The target is the bacterial CRISPR-associated exonuclease Cas4.

Target sequence: MSSVEIAIRSIQHYLYCPHRWGLLEIDKAWEENIFVTKANLMHKRVHDPKKNYISRGKKVFTSVPIYNDLEPYNLYGMTDCMELHENKNGISINGSKEKYQIVIVEYKPTKPKNQEYREDDLMQVFAQKLCIDFVFGGDCKGVIYYGDVKKRVALPLQEHFQQYDDFLRKTLEEMRDYLEEGEIPPIRKNQKCSGCSMKDLCMPSMKKINDVRNEIEKIERASI

Starting minibinder sequence: KPDEDLSPADRIRSRILLAQIEAAQDRLAALVAMESGDDIMEARQETQRRIFELMVQHLDVVS

Co-folded model of the target and the binder:
Amino acid sequence: MSSVEIAIRSIQHYLYCPHRWGLLEIDKAWEENIFVTKANLMHKRVHDPKKNYISRGKKVFTSVPIYNDLEPYNLYGMTDCMELHENKNGISINGSKEKYQIVIVEYKPTKPKNQEYREDDLMQVFAQKLCIDFVFGGDCKGVIYYGDVKKRVALPLQEHFQQYDDFLRKTLEEMRDYLEEGEIPPIRKNQKCSGCSMKDLCMPSMKKINDVRNEIEKIERASI
Amino acid sequence: KPDEDLSPADRIRSRILLAQIEAAQDRLAALVAMESGDDIMEARQETQRRIFELMVQHLDVVS
């Protein structure tokens, strides 16, 4: 039995706020064929070879589609940036005698206060690592680049691999359970909602897609 | 580099590589649209690897 395919960006959205993920993404997943969405992503020419470049001795590739077909992952997505650094301990890429260390670079516009990275952002890059290592082998490294402070922060993806993999597998199981049942995850206890784009439309006690639809009908009837 | 800065041979090589990348991307999209199985999973993985290899070759020609 094949697990439902999950977009890597959706993992970050779920970890940021499961309730918001449910409101925005579960109903869409039920209406849209996720398989068609994955095919559209892979068909779209979002990675334009003209945007690739060499900088300071490294090869840089942008907007690279990635996936991992293995159970329980079944992941798909896109990197912001993938760098190849010449490294004798790296991987071989066909057509080249040189070996490379692959580094994922994820762009975030704003660095979080009082921490080097958010857990949701780290897990996004960890999932990307699983996709890249599935295709090429090796031990892909990950960094986050914060535009506001112009700083790269290395992520300890391999150092804590088992911990992050266990957490990812648990997260995917939770997401798939919600998708299967059409249940919207609850707001976390003590969750802080400052900066959320859905403050005006958030239905914090909503638990099922049908309840969301019923509430919209009430609003529409009241406006008559 | 701009195309006008490439030698005539490198312009041709670049065009061939871009066409090969496009064809491989189309093949990957077709494979993604098929039901999963061991054969299809292997073909997807090989096609993604091929796309990246072609992108590296293209970058080497145009840089």

All structures and binding effects here are computed estimates, untested by experiment.

## Round 1

Binder Leu18 rests on target Pro49, and Met55 on target His47 and Phe61. What follows from changing Leu18 to Asp and Met55 to Ile?

Prediction: The variant ranks about level with the start, which is retained. Asp18 forms a salt bridge with target Arg45, perhaps offsetting the lost packing, while Ile55 keeps methionine's partners.

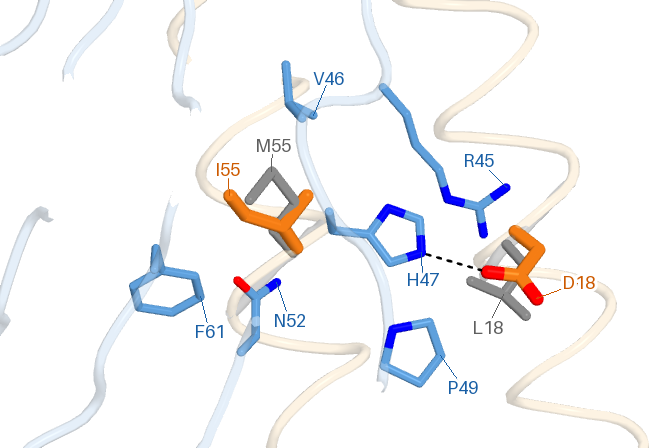
Leu18 to Asp and Met55 to Ile, with old side chains gray, new ones orange, and target residues including Arg45, Pro49 and Phe61 blue. The close-ups each come from a single predicted structure, whose polar contacts are dashed; the text counts only contacts that most of the models share.

## Round 2

Binder Gln48 hydrogen-bonds to the target's Pro65 backbone and touches its Tyr67 and Val135. Binder Leu59 lies against target Asn52, Tyr53, Ile54, Lys59 and Phe61. How do Gln48 to His and Leu59 to Lys fare?

Prediction: They are expected to hurt greatly and are dropped. The model cannot place the binder reliably. Setting a positive charge beside target Lys59 could be costly, as could disturbing the hydrogen bond.

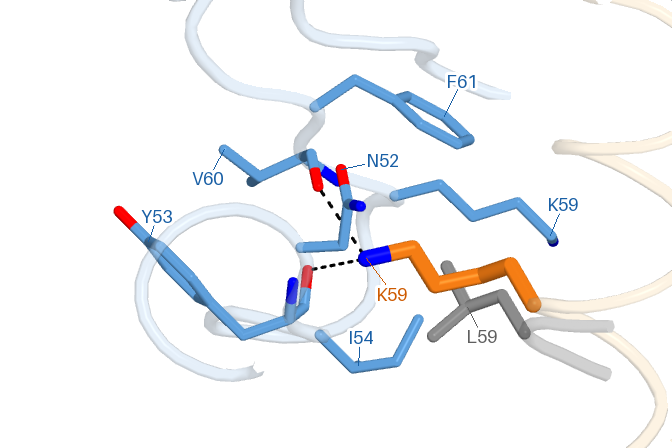
Binder Leu59 to Lys beside target Tyr53, Ile54, Lys59 and Phe61.

## Round 3

Binder Asp26 grazes target His43, and the terminal Ser63 touches target Ile54. What about Asp26 to Gln with Ser63 to Phe?

Prediction: Little change in binding is expected, so the start stays. Gln26 has no lasting contact. Phe63 adds target Tyr53, but packing at a chain end may be worth little.

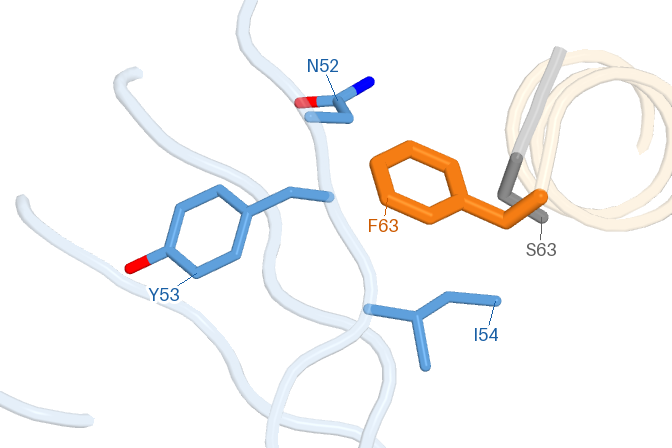
Ser63 to Phe near target Tyr53 and Ile54.

## Round 4

In the binder's second helix, Phe52 meets target Phe61, Met82, Leu84, Ile93 and Phe136, while Glu53 touches target Ile93 and Asn94. What do Phe52 to Met and Glu53 to Leu do?

Prediction: This variant is predicted to bind far more tightly and becomes the best design so far. Met52 keeps all those target partners except Leu84, and Leu53 rests on target Asn94. Flexible methionine may fit the hydrophobic patch better, or removing a neighboring charge may help; the round cannot separate them.

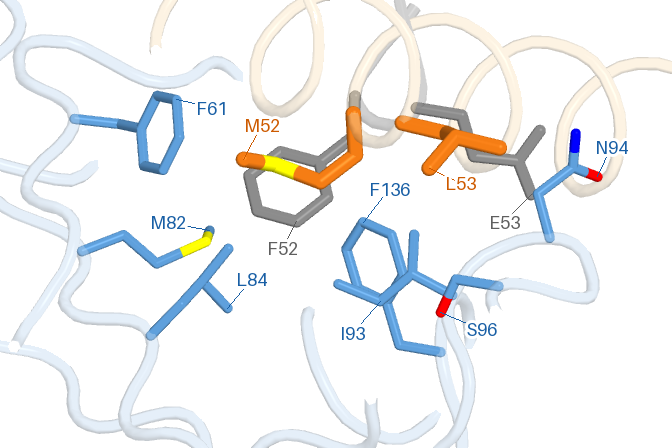
Phe52 to Met and Glu53 to Leu among target Phe61, Met82, Ile93, Asn94 and Phe136.

## Round 5

Binder Gln25 brushes target Arg45 and His47. Binder Arg44 packs against target Tyr67, makes a backbone hydrogen bond with it, and pairs with target Asp69. What comes of Gln25 to Phe and Arg44 to Phe?

Prediction: By the model, binding is much less likely, and neither edit is kept. No dependable arrangement emerges. Phenylalanine cannot replace arginine's salt bridge, which may contribute.

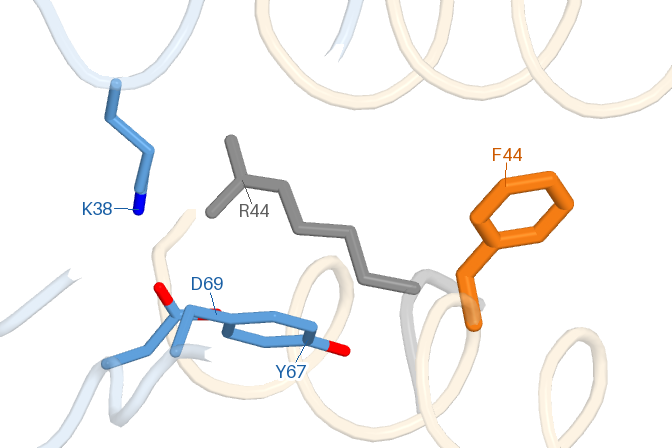
Arg44 to Phe, overlaid on the earlier pose, with target Lys38, Tyr67 and Asp69.

## Round 6

Binder Leu18 touches target Pro49, and Leu59 sits in the patch around target Ile54 and Lys59. How does the design respond to Leu18 to Ser and Leu59 to Glu?

Prediction: It is predicted to bind more weakly, so both leucines stay. Ser18 loses steady contact, while Glu59 hydrogen-bonds to the target's Tyr53 backbone but leaves its Lys59. The new bond probably cannot repay the lost hydrophobic packing.

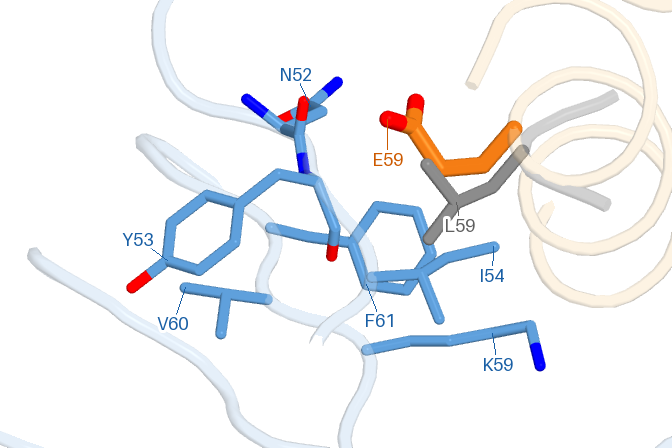
Binder Leu59 to Glu with target Tyr53, Ile54 and Lys59.

## Round 7

Binder Ala29 contacts target His43, and Leu53 contacts target Asn94. Where do Ala29 to Gly and Leu53 to Phe leave the design?

Prediction: It ranks about the same, and the edits are set aside. Gly29 only skims the target, while Phe53 also reaches target Ser96. A small loss and gain may cancel.

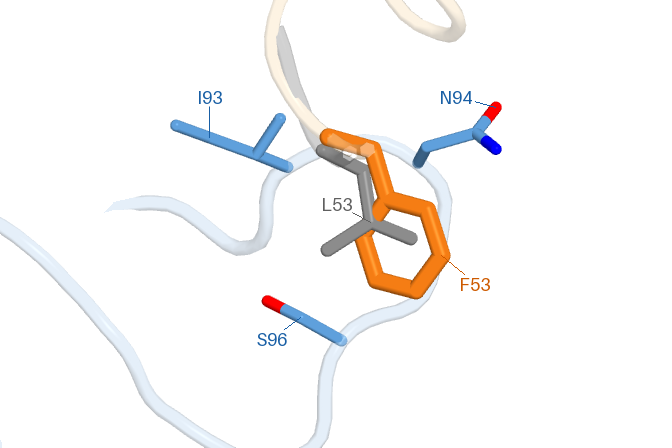
Leu53 to Phe beside target Ile93, Asn94 and Ser96.

## Round 8

Binder Met55 leans on target His47 and Phe61, and Asp60 forms a salt bridge with target Lys59. What is the effect of Met55 to Gly and Asp60 to Gly?

Prediction: The pair is expected to hurt and is discarded. Gly55 scarcely reaches target Phe61, and the salt bridge disappears. Glycines may also loosen the helix.

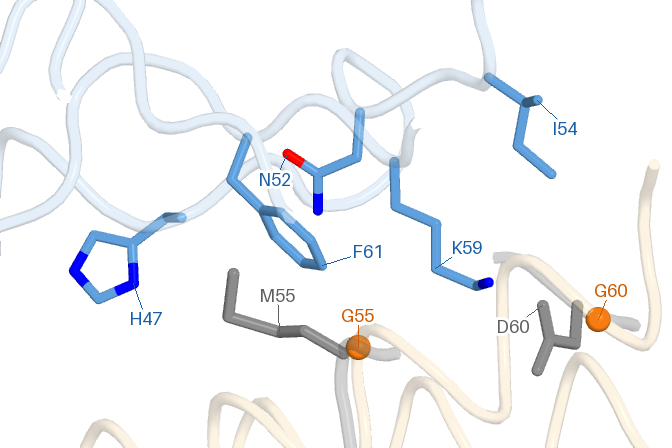
Met55 to Gly and Asp60 to Gly facing target His47, Lys59 and Phe61.

## Round 9

Binder Arg49 hydrogen-bonds to the target's Val135 backbone and touches its Asn94 and Phe136. Binder Met55 meets target His47 and Phe61. How do Arg49 to Asp and Met55 to Phe compare with the best design so far?

Prediction: The variant ranks far worse and is dropped. The binder shifts, with Asp49 only grazing target Asn94 and Phe55 meeting target Lys50, Phe61, Val64 and Pro65. Losing arginine's reach, adding a rigid ring, or both may displace it.

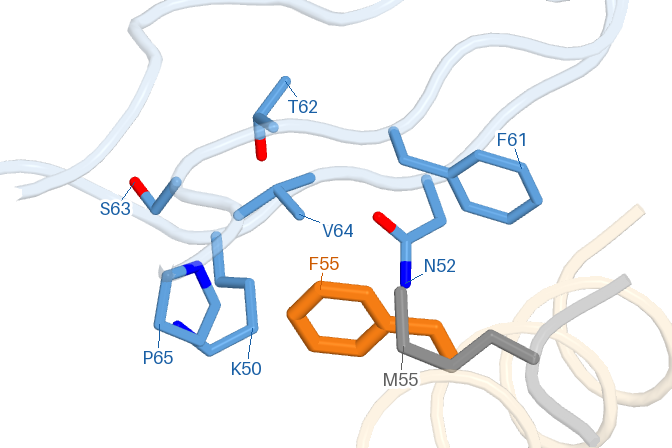
Met55 to Phe among target Lys50, Phe61, Val64 and Pro65.

## Round 10

Binder Val32 touches Lys38, Ala39 and Met42 on a target helix, and binder Gln48 bonds to the target's Pro65 backbone. What happens with Val32 to Phe and Gln48 to Glu?

Prediction: Binding is about as likely, by the model, so the best design so far stands. Phe32 switches to target Tyr67. Glu48 retains its packing but, lacking glutamine's donor group, loses the hydrogen bond. These effects may balance.

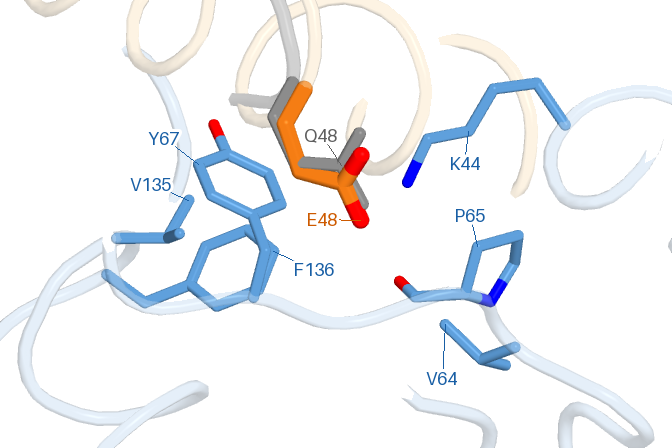
Gln48 to Glu near target Pro65, Tyr67 and Val135.

## Round 11

Binder Ala30 has no regular target partner, and Val56 touches target Phe61. What results from Ala30 to Glu and Val56 to Ile?

Prediction: Predicted binding hardly changes, and neither edit is adopted. Glu30 stays free, while Ile56 trades target Phe61 for target Lys59, Leu84, Ile93 and Tyr100. The wider contact brings no evident benefit.

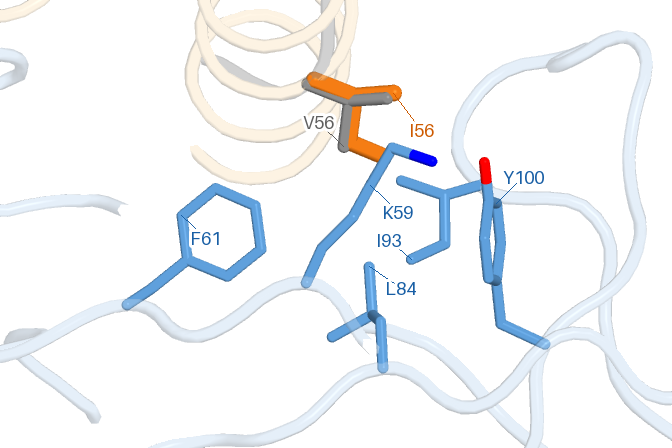
Val56 to Ile amid target Lys59, Leu84, Ile93 and Tyr100.

## Round 12

Binder Leu28 lightly touches target Met42. Binder Gln45 makes a backbone hydrogen bond with target Tyr67, and both packs against target Phe134 and bonds to its backbone. How do Leu28 to Gln and Gln45 to Lys fare?

Prediction: Together they are expected to help, and both carry forward. Gln28 brushes target Tyr67. Lys45 keeps the bond to Tyr67 and loses the other, but lies across target Phe134 and Val135. Its long hydrocarbon stem may suit that surface, though neither edit is tested alone.

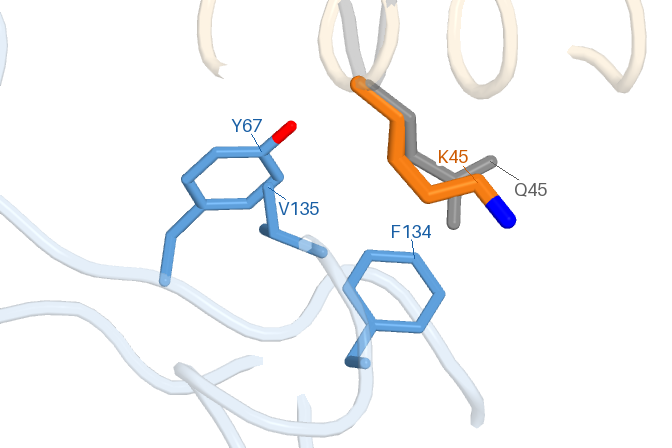
Gln45 to Lys with target Tyr67, Phe134 and Val135.

## Round 13

Binder Glu46 just reaches target Asn94, while Gln48 still engages target Pro65, Tyr67 and Val135. What do Glu46 to Asn and Gln48 to Trp bring?

Prediction: The variant is predicted to bind much more weakly and is rejected. Asn46 remains peripheral. Trp48 touches target Pro65 and Tyr67 without the hydrogen bond, and the binder moves, breaking its Arg44 bond to target Tyr67. Tryptophan is plausibly too bulky here.

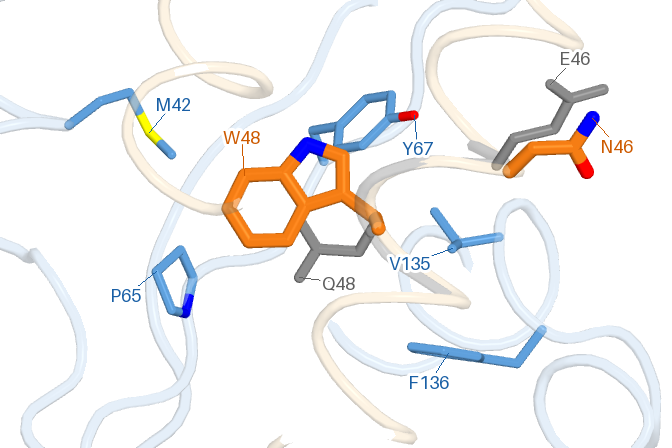
Gln48 to Trp and Glu46 to Asn, with target Pro65, Tyr67 and Val135.

## Round 14

Binder Arg44 engages target Tyr67 and Asp69, and Val56 rests on target Phe61. What follows from Arg44 to Lys and Val56 to Lys?

Prediction: This design ranks far worse, so both edits are dropped. Its placement is too uncertain for contacts to explain why. Lysine may not reproduce arginine's geometry, or a charge at binder position 56 may be poorly tolerated.

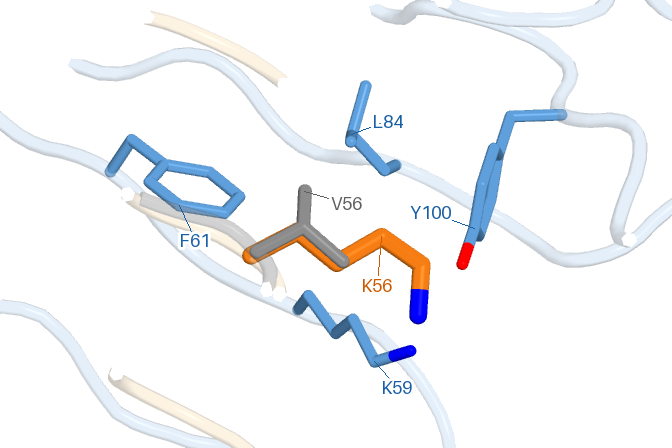
Val56 to Lys, overlaid on the earlier pose, beside target Lys59, Phe61 and Leu84.

## Round 15

Binder Val32 now touches only target Ala39, and Ser36, in a binder loop, has no persistent contact. What about Val32 to Phe with Ser36 to Leu?

Prediction: The model finds this variant more likely to bind, and both edits are kept. Phe32 spans target Lys38, Ala39, Met42 and Tyr67, while Leu36 reaches target Asp69. The added packing probably helps. Phe32 gives no net gain alongside Glu48 in round 10, so the benefit may come from Leu36 or depend on the surrounding residues.

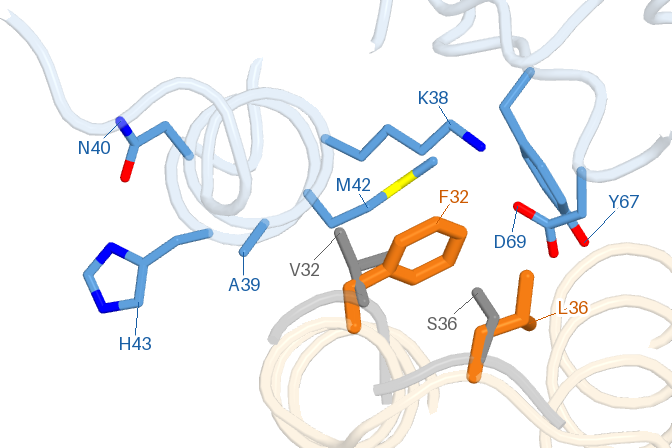
Val32 to Phe and Ser36 to Leu against target Lys38, Met42, Tyr67 and Asp69.

## What the predictions favor

The round 15 design is the best overall and ranks far better than the start. It carries Leu28 to Gln, Val32 to Phe, Ser36 to Leu, Gln45 to Lys, Phe52 to Met and Glu53 to Leu.

Final sequence: KPDEDLSPADRIRSRILLAQIEAAQDRQAALFAMELGDDIMEARKETQRRIMLLMVQHLDVVS

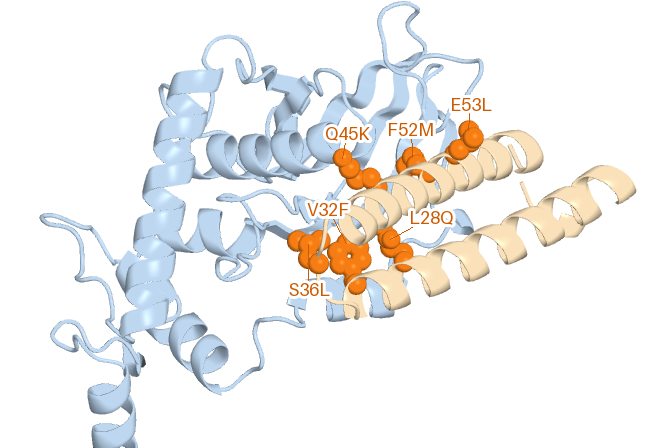
The final complex, with the target pale blue, the binder pale orange and side chains that differ from the start as orange spheres.

Because edits come in pairs, individual preferences are inferences. The binder's second helix carries most of the interface. There the predictions favor hydrophobic side chains at 52, 55, 56 and 59 around target Phe61, with methionine at 52 and leucine or phenylalanine next door at 53. They also favor binder Arg44 and Asp60 for salt bridges, Gln48 and Arg49 for hydrogen bonds to the target backbone, and Lys45 paired with Gln28. Binder Phe32 and Leu36 together extend the packing around target Tyr67 and Asp69.

The binder changes to avoid are those found in poorer-ranking variants: charges at 56 or 59, replacement of Arg44 or Arg49, rings at 48 or 55, and glycines at 55 and 60.